Scientist: A tyrosine sits on one strand of this site, with a mostly nonpolar patch of helix nearby. The target is a DUF3870 domain-containing protein from Sporomusaceae, and the binder is a 73-residue helical minibinder.

Target sequence: MVDENIVLFSGYAKLPSGTVSAEVYKVMALVVLIDIRTGTIIEADCTLSTRLSERFVLAMLVGKNIQNDNIALIEQINLQYQGAAKKAIINALRIISAKYSLYLQERQKMS

Starting binder: GLSKKEQIEQATKEFNENIKEYSDKIAEYTEMAKKVPKGDKRQQQLIKNAIEDNIELMILTTRRFLSDLKEIL

Here is the predicted structure of the unmutated complex.
């Protein structure tokens, strides 16, 4: 049975897959489970080319707070993820953070 | 603090900027879908999901904007 306080949020962002002149792009998915009582990321997964890259991103996100650590997470990805998916990961994380903030706002108004 | 007029102007500016960003992304992904082979069902679905993200953000941002106006007024 799924804990009702654990909510899934996803973010999809483009990532480059071709030459600049061709502007060939693919889409990457980032998916997180968040404990909405705290904002803590419990689990994360993403669609990158290698399991190593996926595990590295997972390790940066799990245990962090989607609201309180958002800026620090973006800075850490920018510094420590030196691969083609850097911008896509950051953009997907921004989408997730925006969705989470709006989700909490709607939930508070329902109470 | 900001006056009610200034609060409305700032909230409206932020709303317009966000809507333009999400709208531009939808247009960009729509063009991207034309370049991806139709037989590449996985990429077509991921692009659709990206479009839906921006639509959802437009909906949620609009709700926040209207709620903010209601509190100011």
């Amino acid at each position: 049975m799924v804990d009702e306080n654990i909510v899934l949020f996803s973010g999809y962002a483009k990532l480059p897959s071709g030459t600049v002149s061709a502007e060939v792009y693919k889409v990457m998915a980032l998916v997180v489970l968040i404990d909405i009582r705290t904002g803590t990321i419990i689990e994360a997964d993403c669609t990158l080319s290698t399991r190593l890259s996926e595990r590295f991103v997972l390790a940066m996100l799990v245990g962090k707070n989607i609201q309180n650590d958002n800026i620090a997470l973006i800075e850490q990805i920018n510094l420590q993820y030196q691969g083609a998916a850097k911008k896509a990961i950051i953009n997907a994380l921004r989408i997730i953070s925006a969705k989470y903030s709006l989700y909490l706002q709607e939930r508070q108004k329902m109470s | 603090g900001l006056s009610k007029k200034e609060q409305i102007e700032q909230a409206t500016k932020e709303f317009n900027e966000n809507i333009k960003e999400y709208s531009d992304k939808i247009a960009e992904y729509t063009e991207m879908a034309k370049k991806v082979p139709k037989g590449d069902k996985r990429q077509q679905q991921l692009i659709k999901n990206a479009i839906e993200d921006n639509i959802e953000l437009m909906i949620l941002t609009t709700r926040r904007f209207l709620s903010d106006l209601k509190e100011i007024l």

Colleague: Every structure and every effect on binding here is a computed judgment of a modelled interface, with nothing measured.

Scientist: What happens with isoleucine in place of the binder's Arg42 and tyrosine in place of Ser67?

Colleague: Predicted affinity is about the same, so the starting binder remains the working design. Both positions are on its second helix. Arg42 only grazes target Thr47, and isoleucine finds no lasting partner. Ser67 hydrogen-bonds to target Lys109, which the bulkier tyrosine merely brushes.

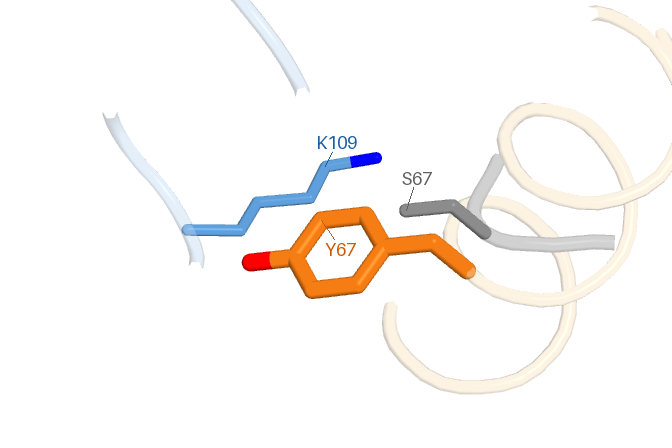
Tyrosine in place of binder Ser67 beside target Lys109, with the old side chain gray, the new one orange and target residues blue. Dashes in these pictures mark polar contacts in a single prediction; the discussion ignores those that don't recur across predictions.

Scientist: And isoleucine in place of Arg42 alone?

Colleague: Again predicted binding hardly moves, and the mutation is set aside. The faint touch on target Thr47 goes, as does binder Asp53's packing against target Tyr12. Arg42 seems to contribute little.

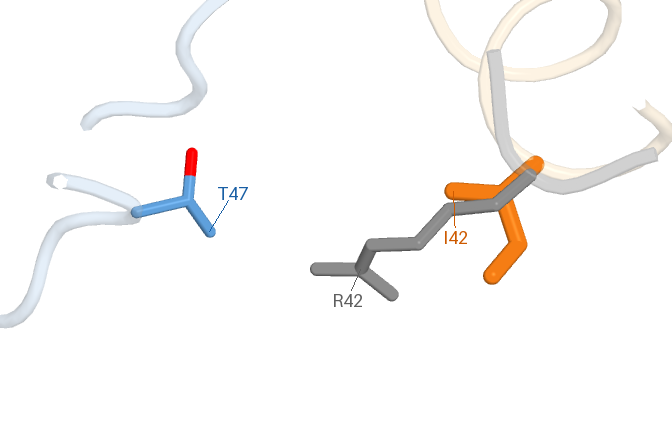
Isoleucine in place of binder Arg42, with target Thr47.

Scientist: How about tyrosine in place of Ala50, with serine in place of Glu56?

Colleague: Predicted affinity is lower, and neither is kept. On the second helix, Ala50 lightly touches target Tyr12 and Val27, while Glu56 has no stable contact. The variant cannot be placed reliably on the target. An aromatic ring may crowd the space around alanine, though the serine could also matter.

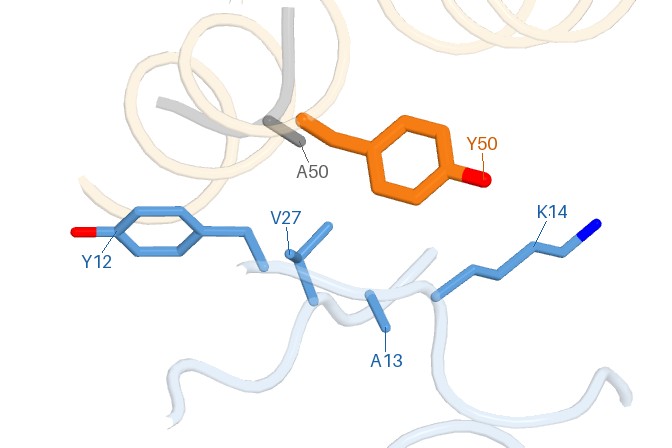
Tyrosine in place of binder Ala50, with target Tyr12, Ala13, Lys14 and Val27.

Scientist: What does glycine in place of Leu46 do?

Colleague: It leaves predicted affinity roughly unchanged, and leucine stays. From the second helix, Leu46 rests against target Tyr12 and Val27. Glycine scarcely reaches them, and binder Gln43 loses its hydrogen bond to the Val27 backbone. The contacts don't explain why these losses are tolerated.

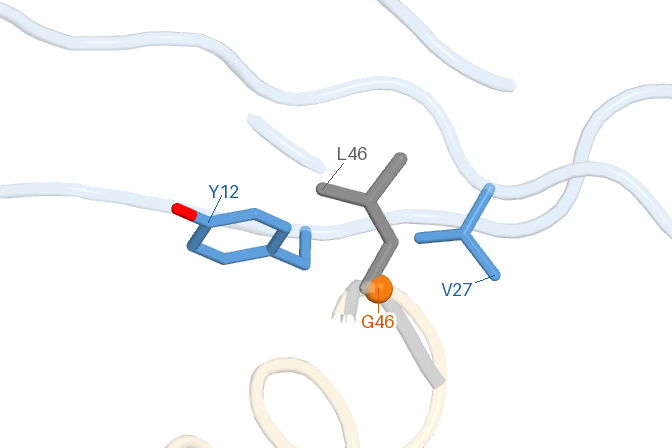
Glycine in place of binder Leu46, with target Tyr12 and Val27.

Scientist: Serine in place of Glu28, together with valine in place of Ile47?

Colleague: That pair is predicted to boost binding, and both enter the working design. On the first helix, Glu28's salt bridge and packing with target Lys14 give way to a serine hydrogen bond. On the second, valine keeps isoleucine's contact with target Val27. Binder Met32 now reaches Val27 too, while Asp53 loses its hydrogen bond to the backbone of target Tyr12. Smaller side chains may let the helices settle differently, but neither mutation can be credited alone.

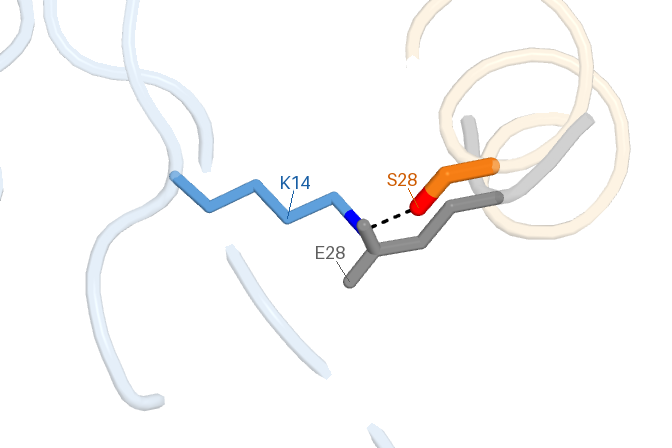
Serine in place of binder Glu28, with target Lys14.

Scientist: What about proline in place of Gln43 and leucine in place of Asp53?

Colleague: Predicted affinity decreases sharply, so both are dropped. Gln43 lies against target Lys26 and hydrogen-bonds to the Val27 backbone, while Asp53 meets target Tyr12 and forms a salt bridge with Lys99. No dependable bound arrangement emerges for the variant. Proline may distort the second helix, and neither replacement can supply those polar interactions.

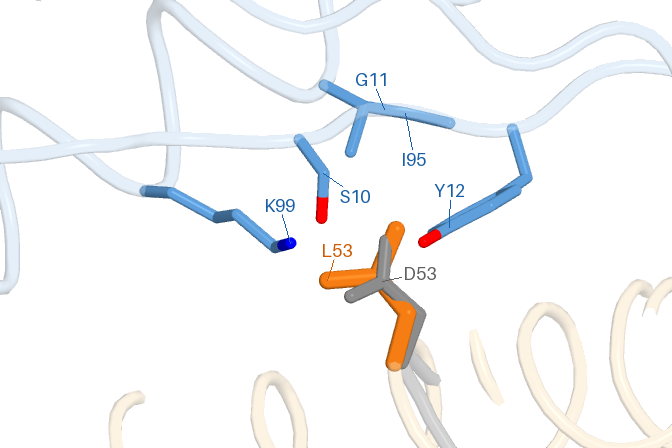
Leucine in place of binder Asp53, overlaid on the earlier pose, with target Tyr12, Ile95 and Lys99.

Scientist: And glutamine in place of Asp53?

Colleague: Predicted affinity is higher, and glutamine is carried forward. It gives up the salt bridge to target Lys99, but stays against Tyr12, restores the hydrogen bond to that residue's backbone and reaches Ile95. Binder Ala50 loses its packing with Tyr12. A longer, neutral side chain with an amide that donates hydrogen bonds seems well suited to spanning the target's strand and helix.

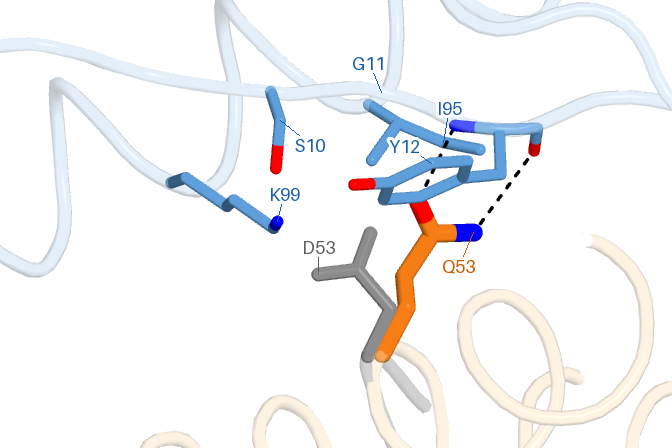
Glutamine in place of binder Asp53, with target Tyr12, Ile95 and Lys99.

Scientist: How does isoleucine in place of Arg63 fare?

Colleague: It is predicted to diminish binding greatly, so arginine stays. Arg63, toward the end of the second helix, forms a salt bridge with target Glu106. The variant's position on the target is uncertain, plausibly because isoleucine has neither the charge nor the reach for that pairing.

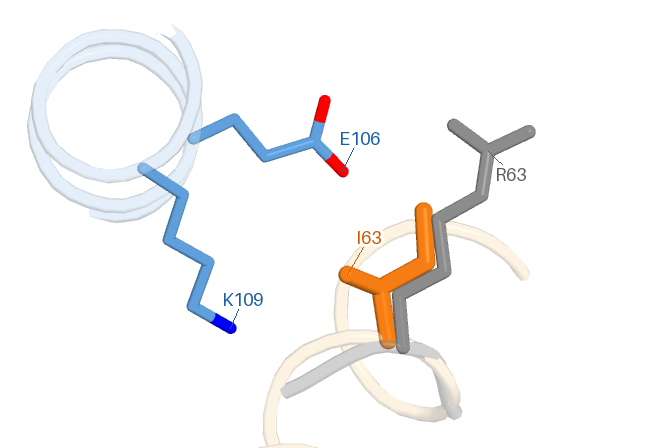
Isoleucine in place of binder Arg63, overlaid on the earlier pose, with target Glu106 and Lys109.

Scientist: Leucine in place of Gln53, plus aspartate in place of Ser67?

Colleague: Predicted affinity is far lower, with no trustworthy placement, and neither is adopted. Leucine cannot reproduce Gln53's hydrogen bond to the backbone of target Tyr12. Ser67 touches and hydrogen-bonds to target Lys109; aspartate could in principle pair with that lysine, but often suits helices poorly. Both variants with leucine at 53 fare badly, which suggests a need for polarity, although each carries another mutation.

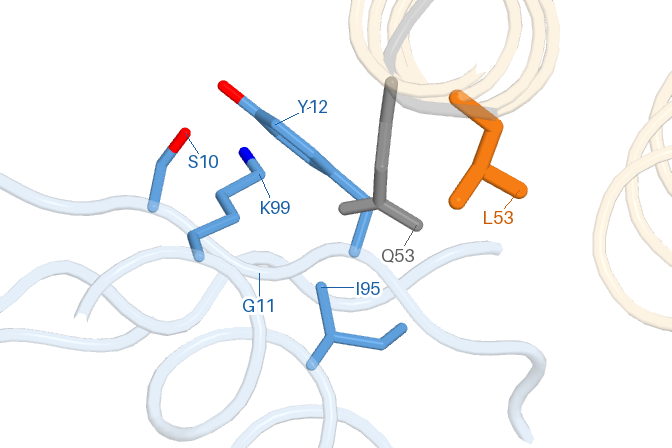
Leucine in place of binder Gln53, overlaid on the earlier pose, with target Tyr12, Ile95 and Lys99.

Scientist: What follows from valine in place of Leu57?

Colleague: A large decrease in predicted affinity, so leucine is retained. Leu57 only skims target Ile95, Lys99 and Leu102, yet the variant has no convincing bound position. Such light contacts don't account for the size of the effect. Valine is shorter and branches near the backbone, which might unsettle the second helix.

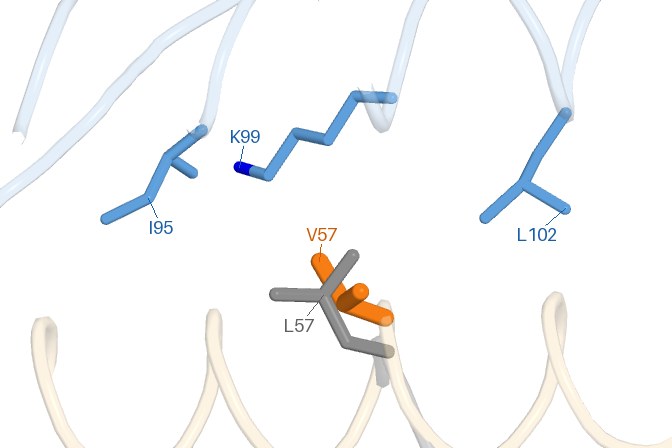
Valine in place of binder Leu57, overlaid on the earlier pose, with target Ile95, Lys99 and Leu102.

Scientist: And alanine in place of Leu46?

Colleague: Predicted affinity is much lower, and the working design stands. The variant cannot be docked with confidence. Losing leucine's contact with target Tyr12 and Val27 is a tempting explanation, but glycine is tolerated here in the starting binder. The intervening mutations may make the interface more dependent on leucine; the contacts don't settle it.

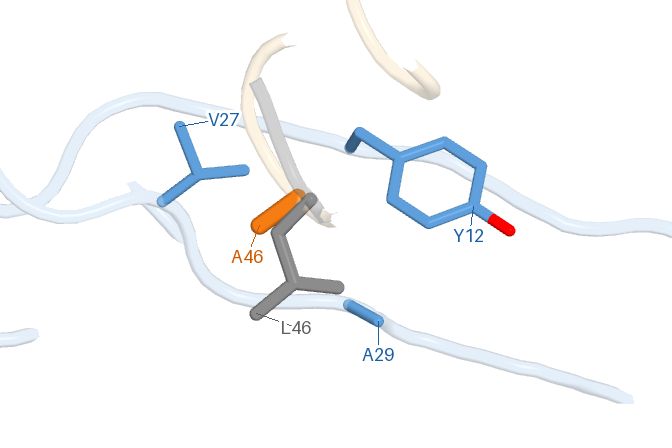
Alanine in place of binder Leu46, overlaid on the earlier pose, with target Tyr12, Val27 and Ala29.

Scientist: What about phenylalanine in place of Met32 and lysine in place of Leu46?

Colleague: Together they are predicted to diminish binding severely, and both are discarded. Met32, on the first helix, fits against target Lys14, Tyr25 and Val27, while Leu46 covers Tyr12 and Val27. The new contacts are unresolved. A rigid ring may not fit where flexible methionine does, or lysine may bring charge into a nonpolar patch.

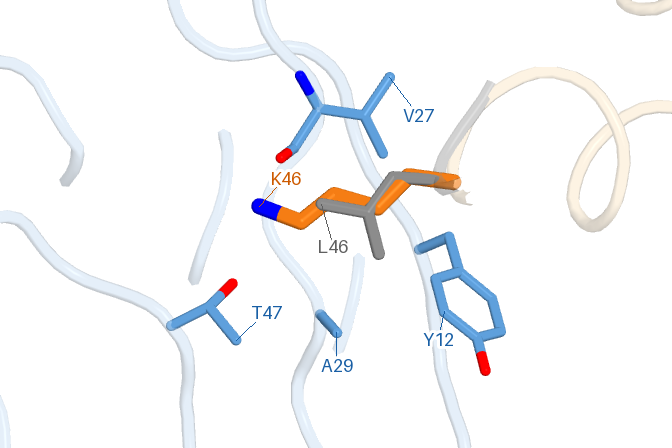
Lysine in place of binder Leu46, overlaid on the earlier pose, with target Tyr12, Val27, Ala29 and Thr47.

Scientist: Threonine in place of Asn49, with valine in place of Ala50?

Colleague: Predicted affinity decreases steeply, so neither goes forward. Asn49 leans on target Tyr12, and Ala50 just reaches Tyr12 and Val27. The variant yields no reliable complex. Both replacements branch near the backbone and could strain the helix or crowd the tyrosine, but their effects can't be separated.

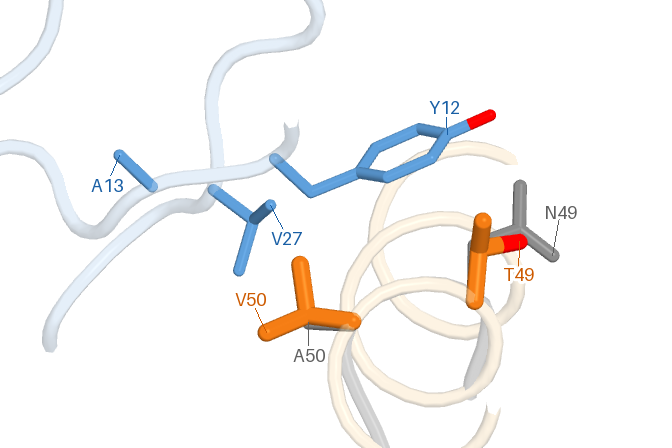
Threonine and valine in place of binder Asn49 and Ala50, overlaid on the earlier pose, with target Tyr12, Ala13 and Val27.

Scientist: How about glutamate in place of Asn16 and methionine in place of Ser28?

Colleague: Predicted affinity increases, and this becomes the working design. Position 16, on the first helix, has no persistent target contact either way. Methionine trades serine's hydrogen bond to target Lys14 for packing, perhaps along the lysine's hydrocarbon stem. Binder Tyr29 gains a hydrogen bond to the Lys14 backbone, and the binder's loop residues Val36 and Pro37 settle against target Tyr25. Methionine is the likelier contributor, but no variant isolates it.

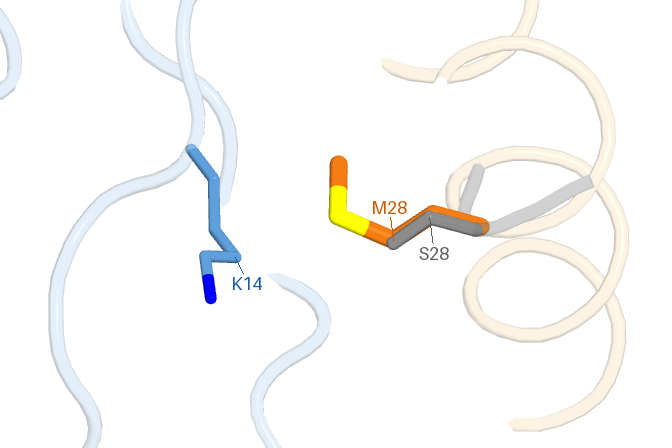
Methionine in place of binder Ser28, with target Lys14.

Scientist: What does glycine in place of Lys25 do?

Colleague: It is predicted to boost binding and joins the working design. Neither residue at this first-helix position steadily touches the target, though binder Leu57 now sits against target Ile95. A small shift between the helices is possible, but direct contacts offer no explanation.

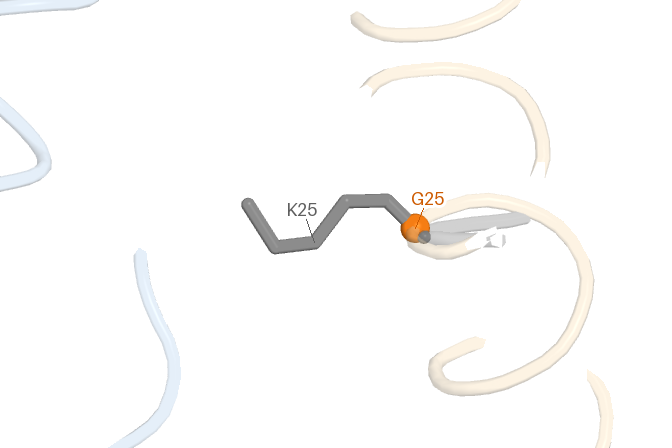
Glycine in place of binder Lys25, with no target residue close enough to draw.

Scientist: And lysine in place of Gln7, with aspartate in place of Pro37?

Colleague: Predicted affinity is lower, so both are left out. Position 7, on the first helix, holds no regular target contact before or after. Aspartate loses proline's contact with target Tyr25, and binder Val36 and Gln43 lose theirs as well. Proline's rigid ring probably helps shape the loop against that tyrosine, although an effect of the lysine can't be excluded.

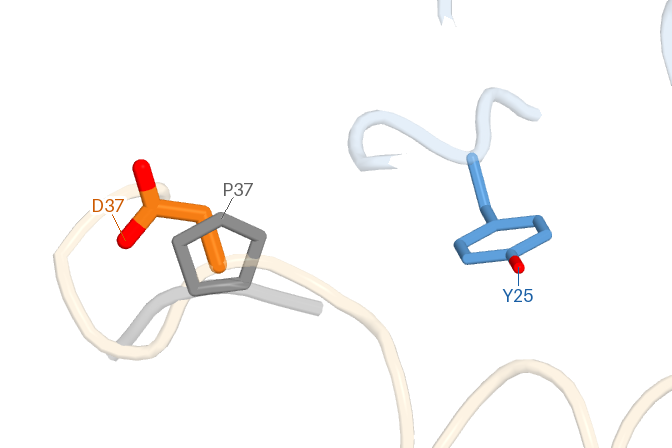
Aspartate in place of binder Pro37, with target Tyr25.

Scientist: Which design comes out best overall?

Colleague: The one carrying Glu16, Gly25, Met28, Val47 and Gln53. Its predicted affinity is far higher than the starting binder's, and its interface is confidently modelled.

Final sequence: GLSKKEQIEQATKEFEENIKEYSDGIAMYTEMAKKVPKGDKRQQQLVKNAIEQNIELMILTTRRFLSDLKEIL

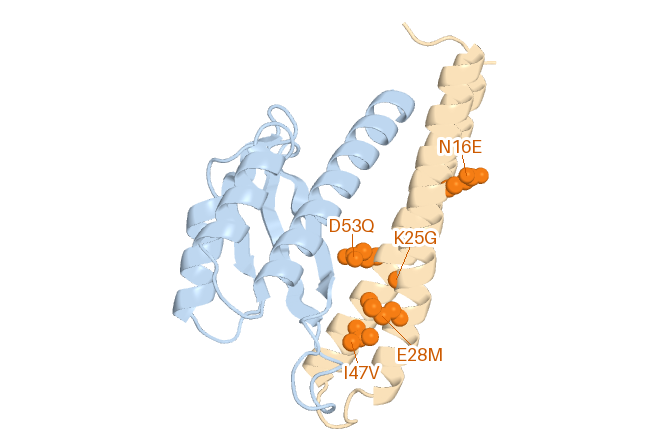
The whole final complex, with the target pale blue, the binder pale orange and side chains that differ from the start as orange spheres.

Scientist: So what does this target want from a binder?

Colleague: Along the target's strands, the predictions favor nonpolar cover combined with hydrogen bonds to the backbone. Binder Tyr29, Gln43 and Gln53 bond to the backbones of target Lys14, Val27 and Tyr12 respectively, and glutamine's advantage over aspartate at 53 holds as a single mutation. Binder Leu46, Val47 and Asn49 cover the patch formed by target Tyr12 and Val27. Flexible methionines at 28 and 32 lie against target Lys14, and Val36 and Pro37 against target Tyr25.

Along the target's helix, they favor leucines at binder 57 and 60 against Ile95 and Leu102, with polar partners around them. Binder Arg63 pairs with target Glu106, Glu21 with Arg94, Arg64 with Ser101 and Gln105, and Ser67 with Lys109.

The predictions argue most directly against isoleucine at binder 63, valine at 57 and, in the later background, alanine at 46. With less certainty, since these come in paired mutations, they disfavor leucine at 53, larger side chains at 50, proline at 43, aspartate at 37, and phenylalanine at 32 combined with lysine at 46.